The target is the bulb-type lectin domain of mannose-specific lectin 3 from Crocus vernus.

Target sequence: RNVLFSSQVMYDNAQLATRDYSLVMRDDCNLVLTKGSKTNIVWESGTSGRGQHCFMRLGHSGELDITDDRLNTVFVSNTVGQEGDYVLILQINGQAVVYGPAVWST

Starting nanobody, numbered sequentially rather than by an antibody scheme: EVQLVESGGGLVQPGGSLTLSCAASGSILDFIYSAWYRQAPGKKRELVAGIFLGGYTRYADSVKGRFTISRDNAKNSVYLQMNSLRAEDTAVYYCAVLTDGPNTLHHWGQGTLVTVSS

The predicted pose of the binder on its target:
């Protein structure tokens, strides 16, 4: 699975994956994008050790945040759009991208 | 706005049981995450138990096997069943939730005191 919708969370080493790319919300509170192997990090939130049992959420403003188990925010993407439905896609080119808000639906 | 009211605290003897309740009002939105925390005098607030919307639960090691968190979506309530209570469980217990909104919003209750004493 390579898609996370707004309101969904990632925790406890949950991952998005496509091809040989993986985006993992690690136990150590670091959100890590790898290619090929777990040791080949191509992007990270840089929050290793900043909290315990962290989880990442995509909000309805399009912002990603990581929250520790004391409900402290340890990371924000600082990206704010209009309120709506958003999606995070780990694309086959290895980019993780937030798209939205949704502008049409049935 | 969401308001949380804890209840069920009180004085109990070691080995006893209590059920804490946290009732939410002001919104019927799903809570992405609901949790119980506790704070003993002179100590930092610590996570006791948490439950995610999908039903995945977490527990502090010190309460694992003795406490059970559960959720009743129809009543907008979160429960903490505390069994085999010990003196070290004495604390103010707080309910907290994260709501599903444009930003990650969390709400805290005002706390309910649990005292475990002979």
């Amino acid at each position: 699975r390579n898609v996370l919708f707004s309101s969904q969370v990632m925790y406890d080493n949950a991952q998005l994956a496509t091809r040989d790319y993986s985006l993992v919300m690690r136990d150590d509170c670091n959100l890590v994008l790898t290619k090929g192997s777990k040791t080949n990090i191509v992007w990270e939130s840089g929050t290793s050790g900043r909290g315990q049992h962290c989880f990442m959420r995509l909000g309805h403003s399009g912002e990603l945040d990581i929250t520790d188990d004391r409900l402290n925010t340890v990371f924000v993407s600082n990206t704010v759009g209009q309120e709506g439905d958003y999606v995070l896609i780990l694309q086959i080119n290895g980019q993780a991208v937030v798209y939205g808000p949704a502008v049409w639906s049935t | 706005e969401v308001q949380l009211v804890e209840s069920g605290g009180g004085l109990v003897q070691p080995g006893g049981s209590l059920t804490l309740s946290c009732a939410a009002s002001g919104s019927i939105l799903d809570f992405i995450y609901s949790a119980w925390y506790r704070q003993a005098p002179g100590k930092k607030r610590e996570l006791v138990a948490g439950i995610f919307l999908g039903g995945y639960t977490r527990y502090a090691d010190s309460v694992k096997g003795r406490f059970t968190i559960s959720r009743d979506n129809a009543k907008n309530s979160v429960y903490l069943q505390m069994n085999s209570l010990r003196a070290e469980d004495t604390a103010v217990y707080y309910c907290a939730v994260l709501t599903d909104g444009p930003n990650t919003l969390h709400h805290w209750g005002q706390g309910t005191l649990v005292t475990v004493s002979s």

All structures and outcomes here are computed predictions, untested by experiment.

## Positions 58 and 106

What happens if the binder takes R58→Y in CDR2 and H106→N in CDR3? The predicted effect is negative. R58 forms a salt bridge with target D12 and a hydrogen bond to the backbone of target H53. Tyrosine rests against target H53 and D69 but makes neither bond, a loss that may outweigh the new hydrogen bond from N106 to the backbone of target L71.

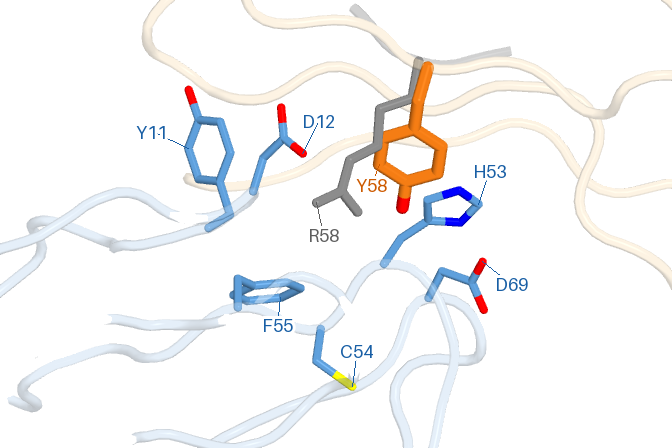
R58→Y near target D12, H53 and D69, with the old side chain gray, the new one orange and target residues blue. Each close-up shows one of several predicted models, with close polar atoms joined by dashes; only those that persist from model to model count as bonds in the text.

## Moving a proline

What about P102→N with T104→P in CDR3? Predicted binding hardly changes, and the parent sequence stays. N102 adds a hydrogen bond to target E83, while P104 leans on target R57 but gives up threonine's bonds to target R57 and D65. Gain and loss may cancel.

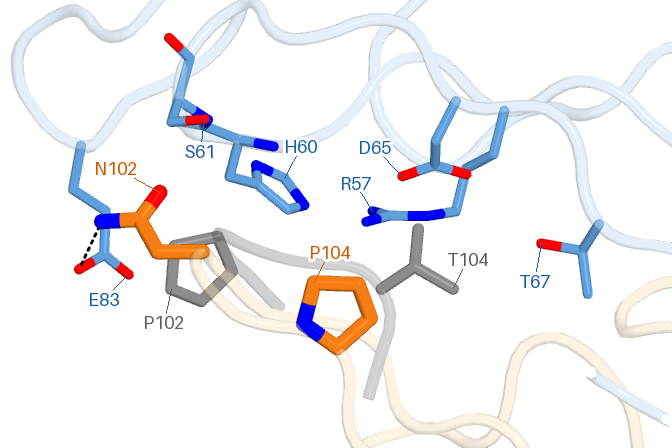
P102→N and T104→P among target R57, S61, D65 and E83.

## Positions 102 and 106

Suppose P102→N comes with H106→A instead? This variant is predicted to strengthen binding and becomes the parent sequence. N102 lies against target S61 and E83, where proline lay against H60 and E83, and the small alanine still reaches target L71. These modest shifts do not reveal which swap helps.

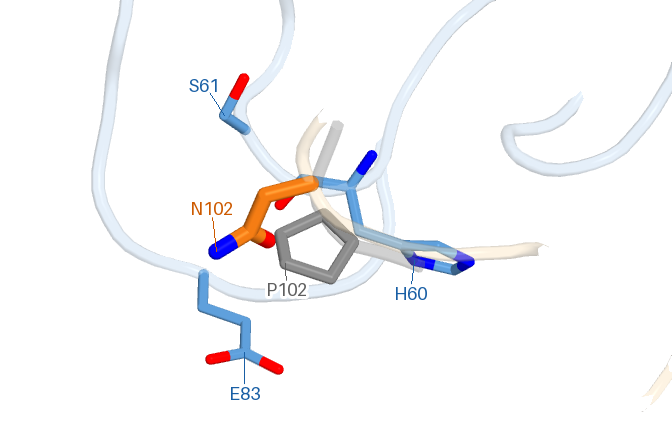
P102→N beside target H60, S61 and E83.

## Two tyrosines

How does the binder respond to Y33→I in CDR1 and Y56→L in CDR2? The predicted effect is strongly negative. In the parent sequence, Y33 covers target F55 and L71, while Y56 meets target Y11 and hydrogen-bonds to target D12. The variant cannot be placed reliably, perhaps because smaller aliphatic side chains cannot fill in for one or both rings.

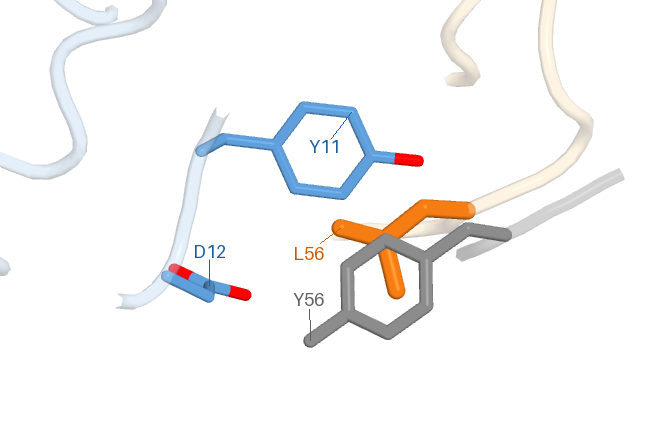
Y56→L with target Y11 and D12.

## Trading arginine and tyrosine

What if Y56→R and R58→Y come with G101→T and N103→P? Together they are predicted to weaken binding slightly. R56 takes over the salt bridge to target D12, which may soften the loss of R58. T101 loses glycine's backbone bond with target H60, and position 103 has little contact either way.

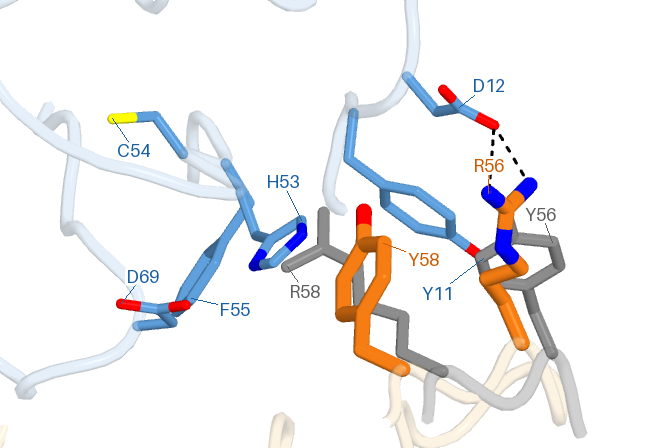
R58→Y and Y56→R near target Y11, D12 and H53.

## Swaps in all three loops

Where do S34→L, L53→N, Y56→R and T104→P lead? The predicted effect is neutral. N53 gains a hydrogen bond to the backbone of target S7, and R56 bonds to target Y11. Possibly offsetting this, binder R58 loses its salt bridge, and P104 only touches target R57 and D65, to which threonine bonded. Position 34 makes no lasting contact.

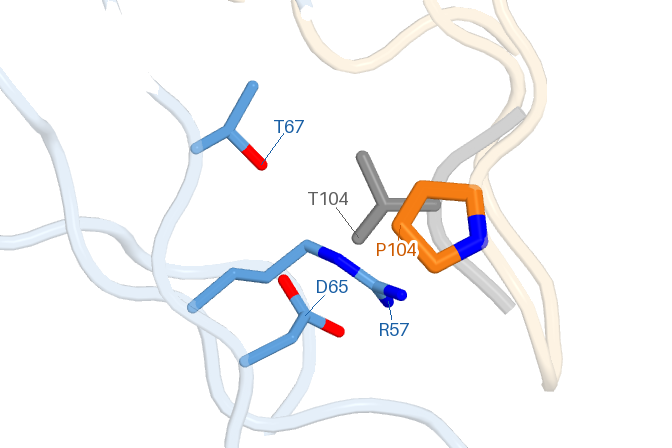
T104→P beside target R57, D65 and T67.

## Three CDR2 swaps and a proline

And if L53→N, Y56→R and T104→P are joined by R58→Y? Binding is predicted to weaken. N53 again reaches target S7, and R56 bonds to the backbone of target V9. Y58 hydrogen-bonds to target H53 but cannot pair with the charge on target D12. The previous variant also loses that bridge, so its absence is at most a partial explanation.

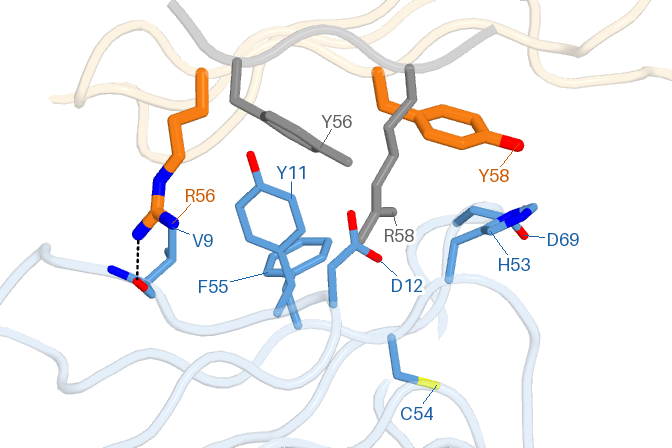
R58→Y and Y56→R with target V9, Y11, D12 and H53.

## Positions 32 and 102

What do I32→L and N102→Y bring? Predicted binding stays about level. L32 keeps its contact with target R57 and adds target S7, and the larger Y102 extends to the backbone of target G81. Meanwhile binder Y37 and L98 leave target L71, and binder D100 loses its bond to target H60, which may balance the gains.

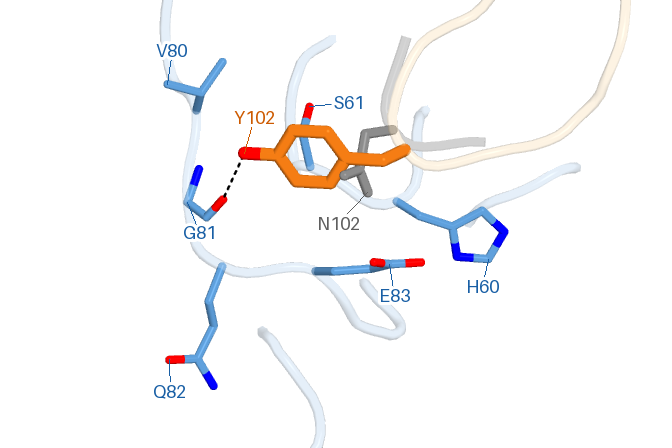
N102→Y among target H60, S61, G81 and E83.

## Around target R57

How do I32→S and T99→F fare? The pair is predicted to weaken binding. S32 replaces isoleucine's nonpolar contact with target R57 by a hydrogen bond, and F99 bonds to the same arginine through its backbone. Binder D100, however, loses its salt bridge there, suggesting that extra hydrogen bonds are a poor exchange for the original arrangement.

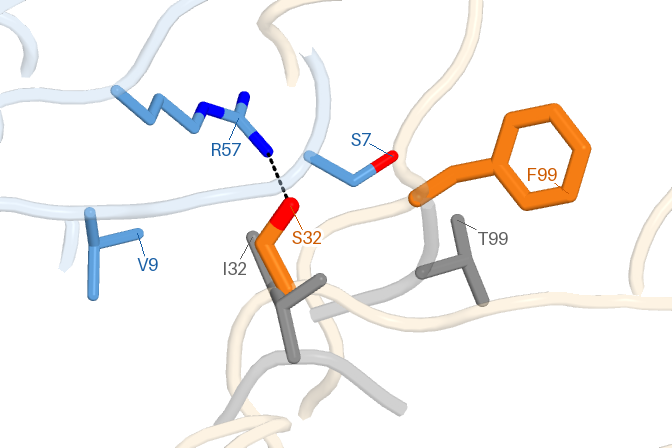
I32→S and T99→F near target S7, V9 and R57.

## Phenylalanine at 33, in company

What if Y33→F accompanies L53→N, Y56→R and T104→P? The predicted effect is positive, and all four enter the parent sequence. F33 keeps a ring against target L71, though its contact with target F55 lapses. N53 bonds to the backbone of target S7, R56 bonds to target Y11 instead of D12, and P104 rests on target R57.

The same three companions give no gain alongside S34→L. Dropping a hydroxyl beside a hydrophobic patch may therefore help, but Y33→F is never tested alone.

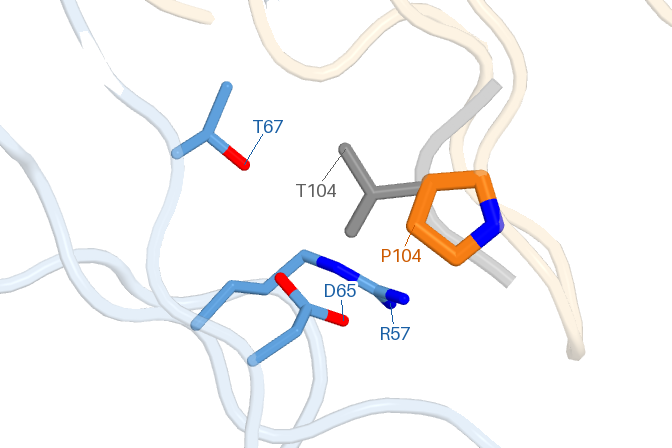
T104→P with target R57, D65 and T67.

## Positions 58 and 101

What do R58→Y and G101→T do to this new parent sequence? They are predicted to weaken binding greatly. Y58 holds on to target H53 but forfeits the salt bridge to target D12. T101 keeps the backbone bond to target R57, although nearby binder P104 slips off that residue. Losses in two loops at once may add up.

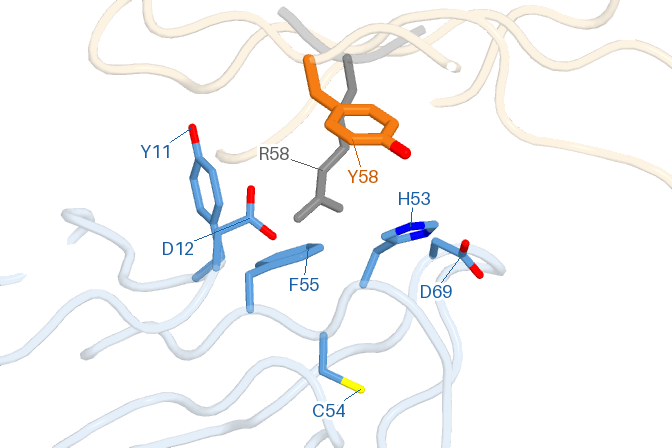
R58→Y near target D12, H53 and F55.

## Positions 54 and 58

What follows from pairing G54→D with R58→Y? Here the predicted effect is negative. D54, like glycine, finds no steady partner, and Y58 merely lies against target H53, without either of arginine's bonds. Binder G101 also loses its backbone bond to target R57, which may contribute.

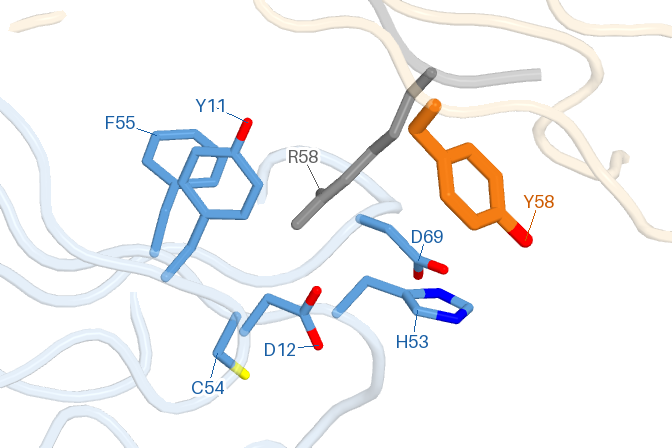
R58→Y beside target Y11, D12 and H53.

## Positions 30, 54, 58 and 101

What would you expect from D30→N, G54→D, R58→Y and G101→T together? Predicted binding is about unchanged. Positions 30 and 54 make no stable contact, T101 keeps its backbone bond, and the bridge to target D12 is again missing. Binder Y37 and L47 settle against target D69, but the contacts do not really explain why this variant escapes the penalty of the previous two.

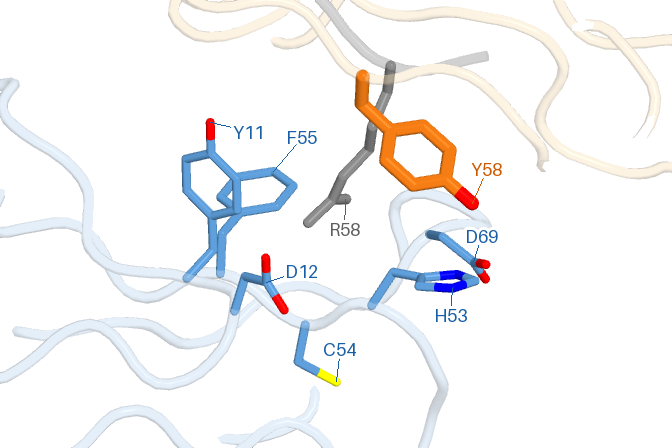
R58→Y with target D12, H53 and D69.

## Positions 29, 99, 101 and 105

How about L29→S, T99→L, G101→T and L105→T? The predicted effect is negligible, and the parent sequence is kept. Positions 29, 99 and 105 have no persistent target contact before or after. Position 101 binds target R57 through its backbone, which threonine can also offer, so little at the interface seems to depend on these swaps.

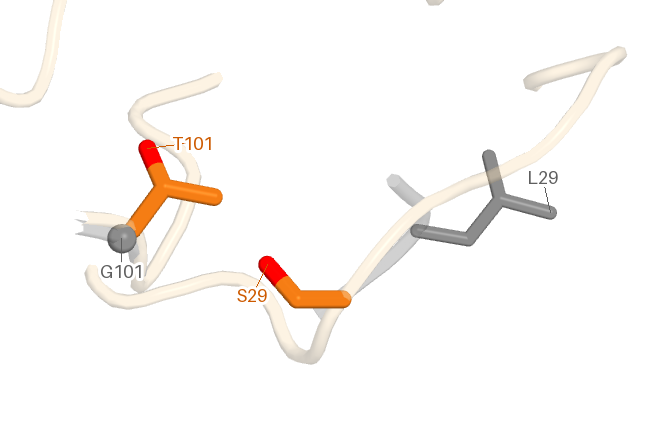
G101→T and L29→S, with no target residue near enough to draw.

## Positions 52, 58, 100 and 101

What is the result of combining F52→V, R58→Y, D100→R and G101→W? Binding is predicted to weaken sharply, and no dependable bound structure emerges. In the parent sequence, F52 sits against target V9, Y11 and F55, while R58 and D100 form salt bridges with target D12 and R57. Valine may leave a gap, R100 could repel target R57, and tryptophan may crowd the place of a glycine. Their separate shares cannot be told apart.

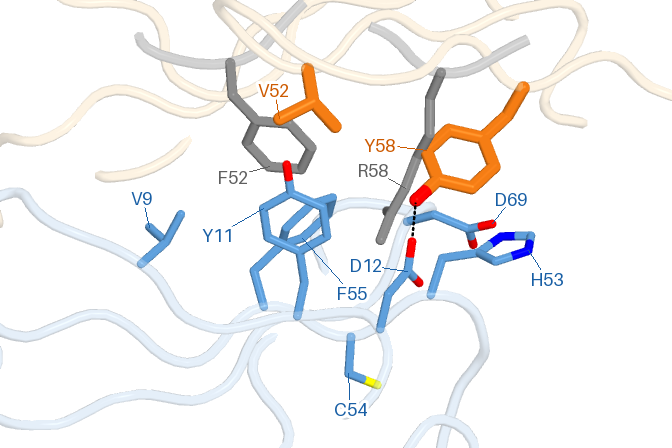
R58→Y and F52→V among target V9, Y11, D12, H53 and F55.

## Positions 33, 52, 56 and 104

How do F33→V, F52→L, R56→M and P104→Y turn out? The predicted effect is large and negative, with the binder's position on the target left uncertain. The swaps remove the rings that meet target L71, V9, Y11 and F55, replace the arginine that bonds to target Y11, and add bulk where proline touches target R57. Reduced aromatic coverage is a plausible cause, though no swap is isolated.

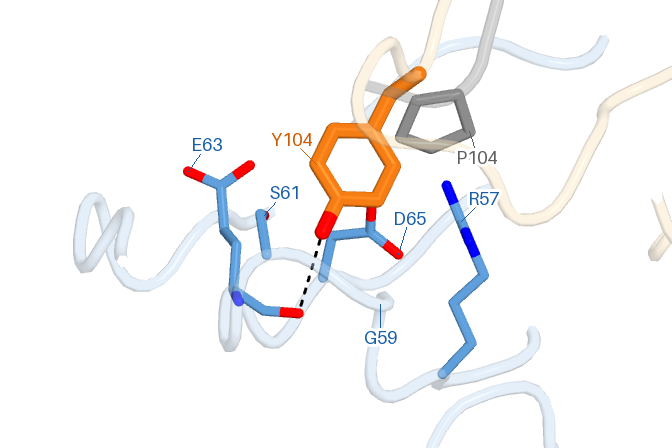
P104→Y near target R57, E63 and D65.

## Positions 54 and 105

What comes of G54→D with L105→T? This variant is predicted to strengthen binding slightly and becomes the parent sequence. D54 now hydrogen-bonds to target Y11, where glycine has no side chain to offer, while position 105 still has no steady contact. The new bond is a plausible cause, though it depends on context: it is absent when D54 accompanies Y58.

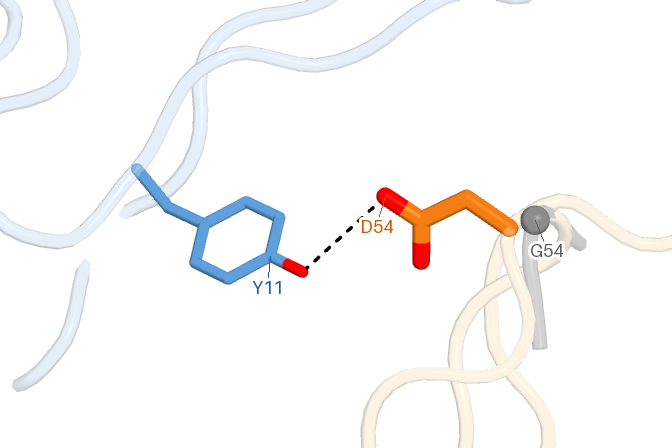
G54→D beside target Y11.

## Positions 52 and 106

What happens with F52→M and A106→Y? The pair is predicted to weaken binding severely, and the complex cannot be modelled with confidence. In the parent sequence, F52 lies against target Y11 and F55, and A106 touches target L71. Flexible methionine may be a poor substitute for a flat ring among aromatic neighbours, or tyrosine may fit badly at 106.

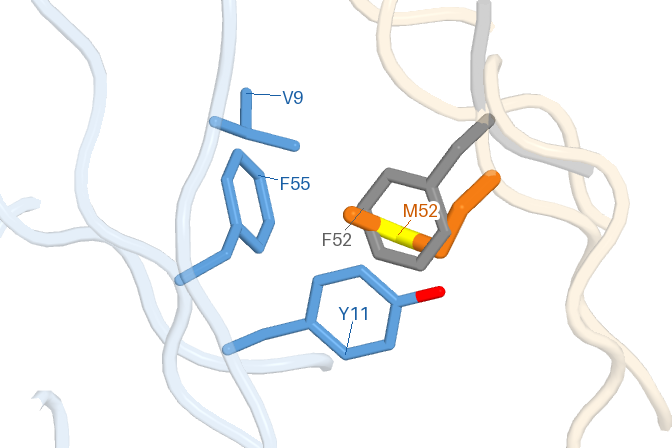
F52→M with target V9, Y11 and F55.

## What the target wants

The best design carries Y33→F, L53→N, G54→D, Y56→R, P102→N, T104→P, L105→T and H106→A. It is predicted to bind far better than the starting nanobody, with moderate confidence in the modelled interface.

Final sequence: EVQLVESGGGLVQPGGSLTLSCAASGSILDFIFSAWYRQAPGKKRELVAGIFNDGRTRYADSVKGRFTISRDNAKNSVYLQMNSLRAEDTAVYYCAVLTDGNNPTAHWGQGTLVTVSS

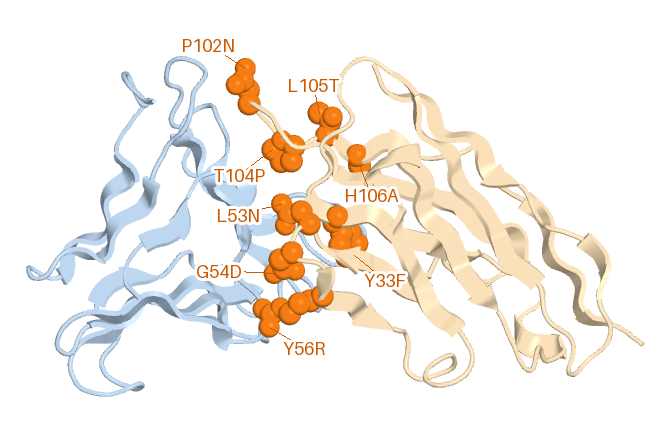
The final complex, with the target pale blue, the binder pale orange and side chains that differ from the start as orange spheres.

The predictions favor aromatic rings at binder positions 33 and 52, over the patch formed by target Y11, F55 and L71. They also favor two charge pairs: binder R58 with target D12, and binder D100 with target R57, flanked by a nonpolar isoleucine or leucine at 32.

Around that core, the favored design places polar N53, D54 and R56 in CDR2 to hydrogen-bond with target S7 and Y11. In CDR3 it uses backbone bonds from G101 and N102, with compact P104 and A106 against target R57 and L71. The swaps among these arrive in groups, so their individual value is uncertain.

The predictions argue against removing the ring at 33 or 52, since every variant that does so fares far worse, though always with other swaps present. They also disfavor tyrosine at 58 in nearly every setting, and variants that disturb the pairing of binder D100 with target R57.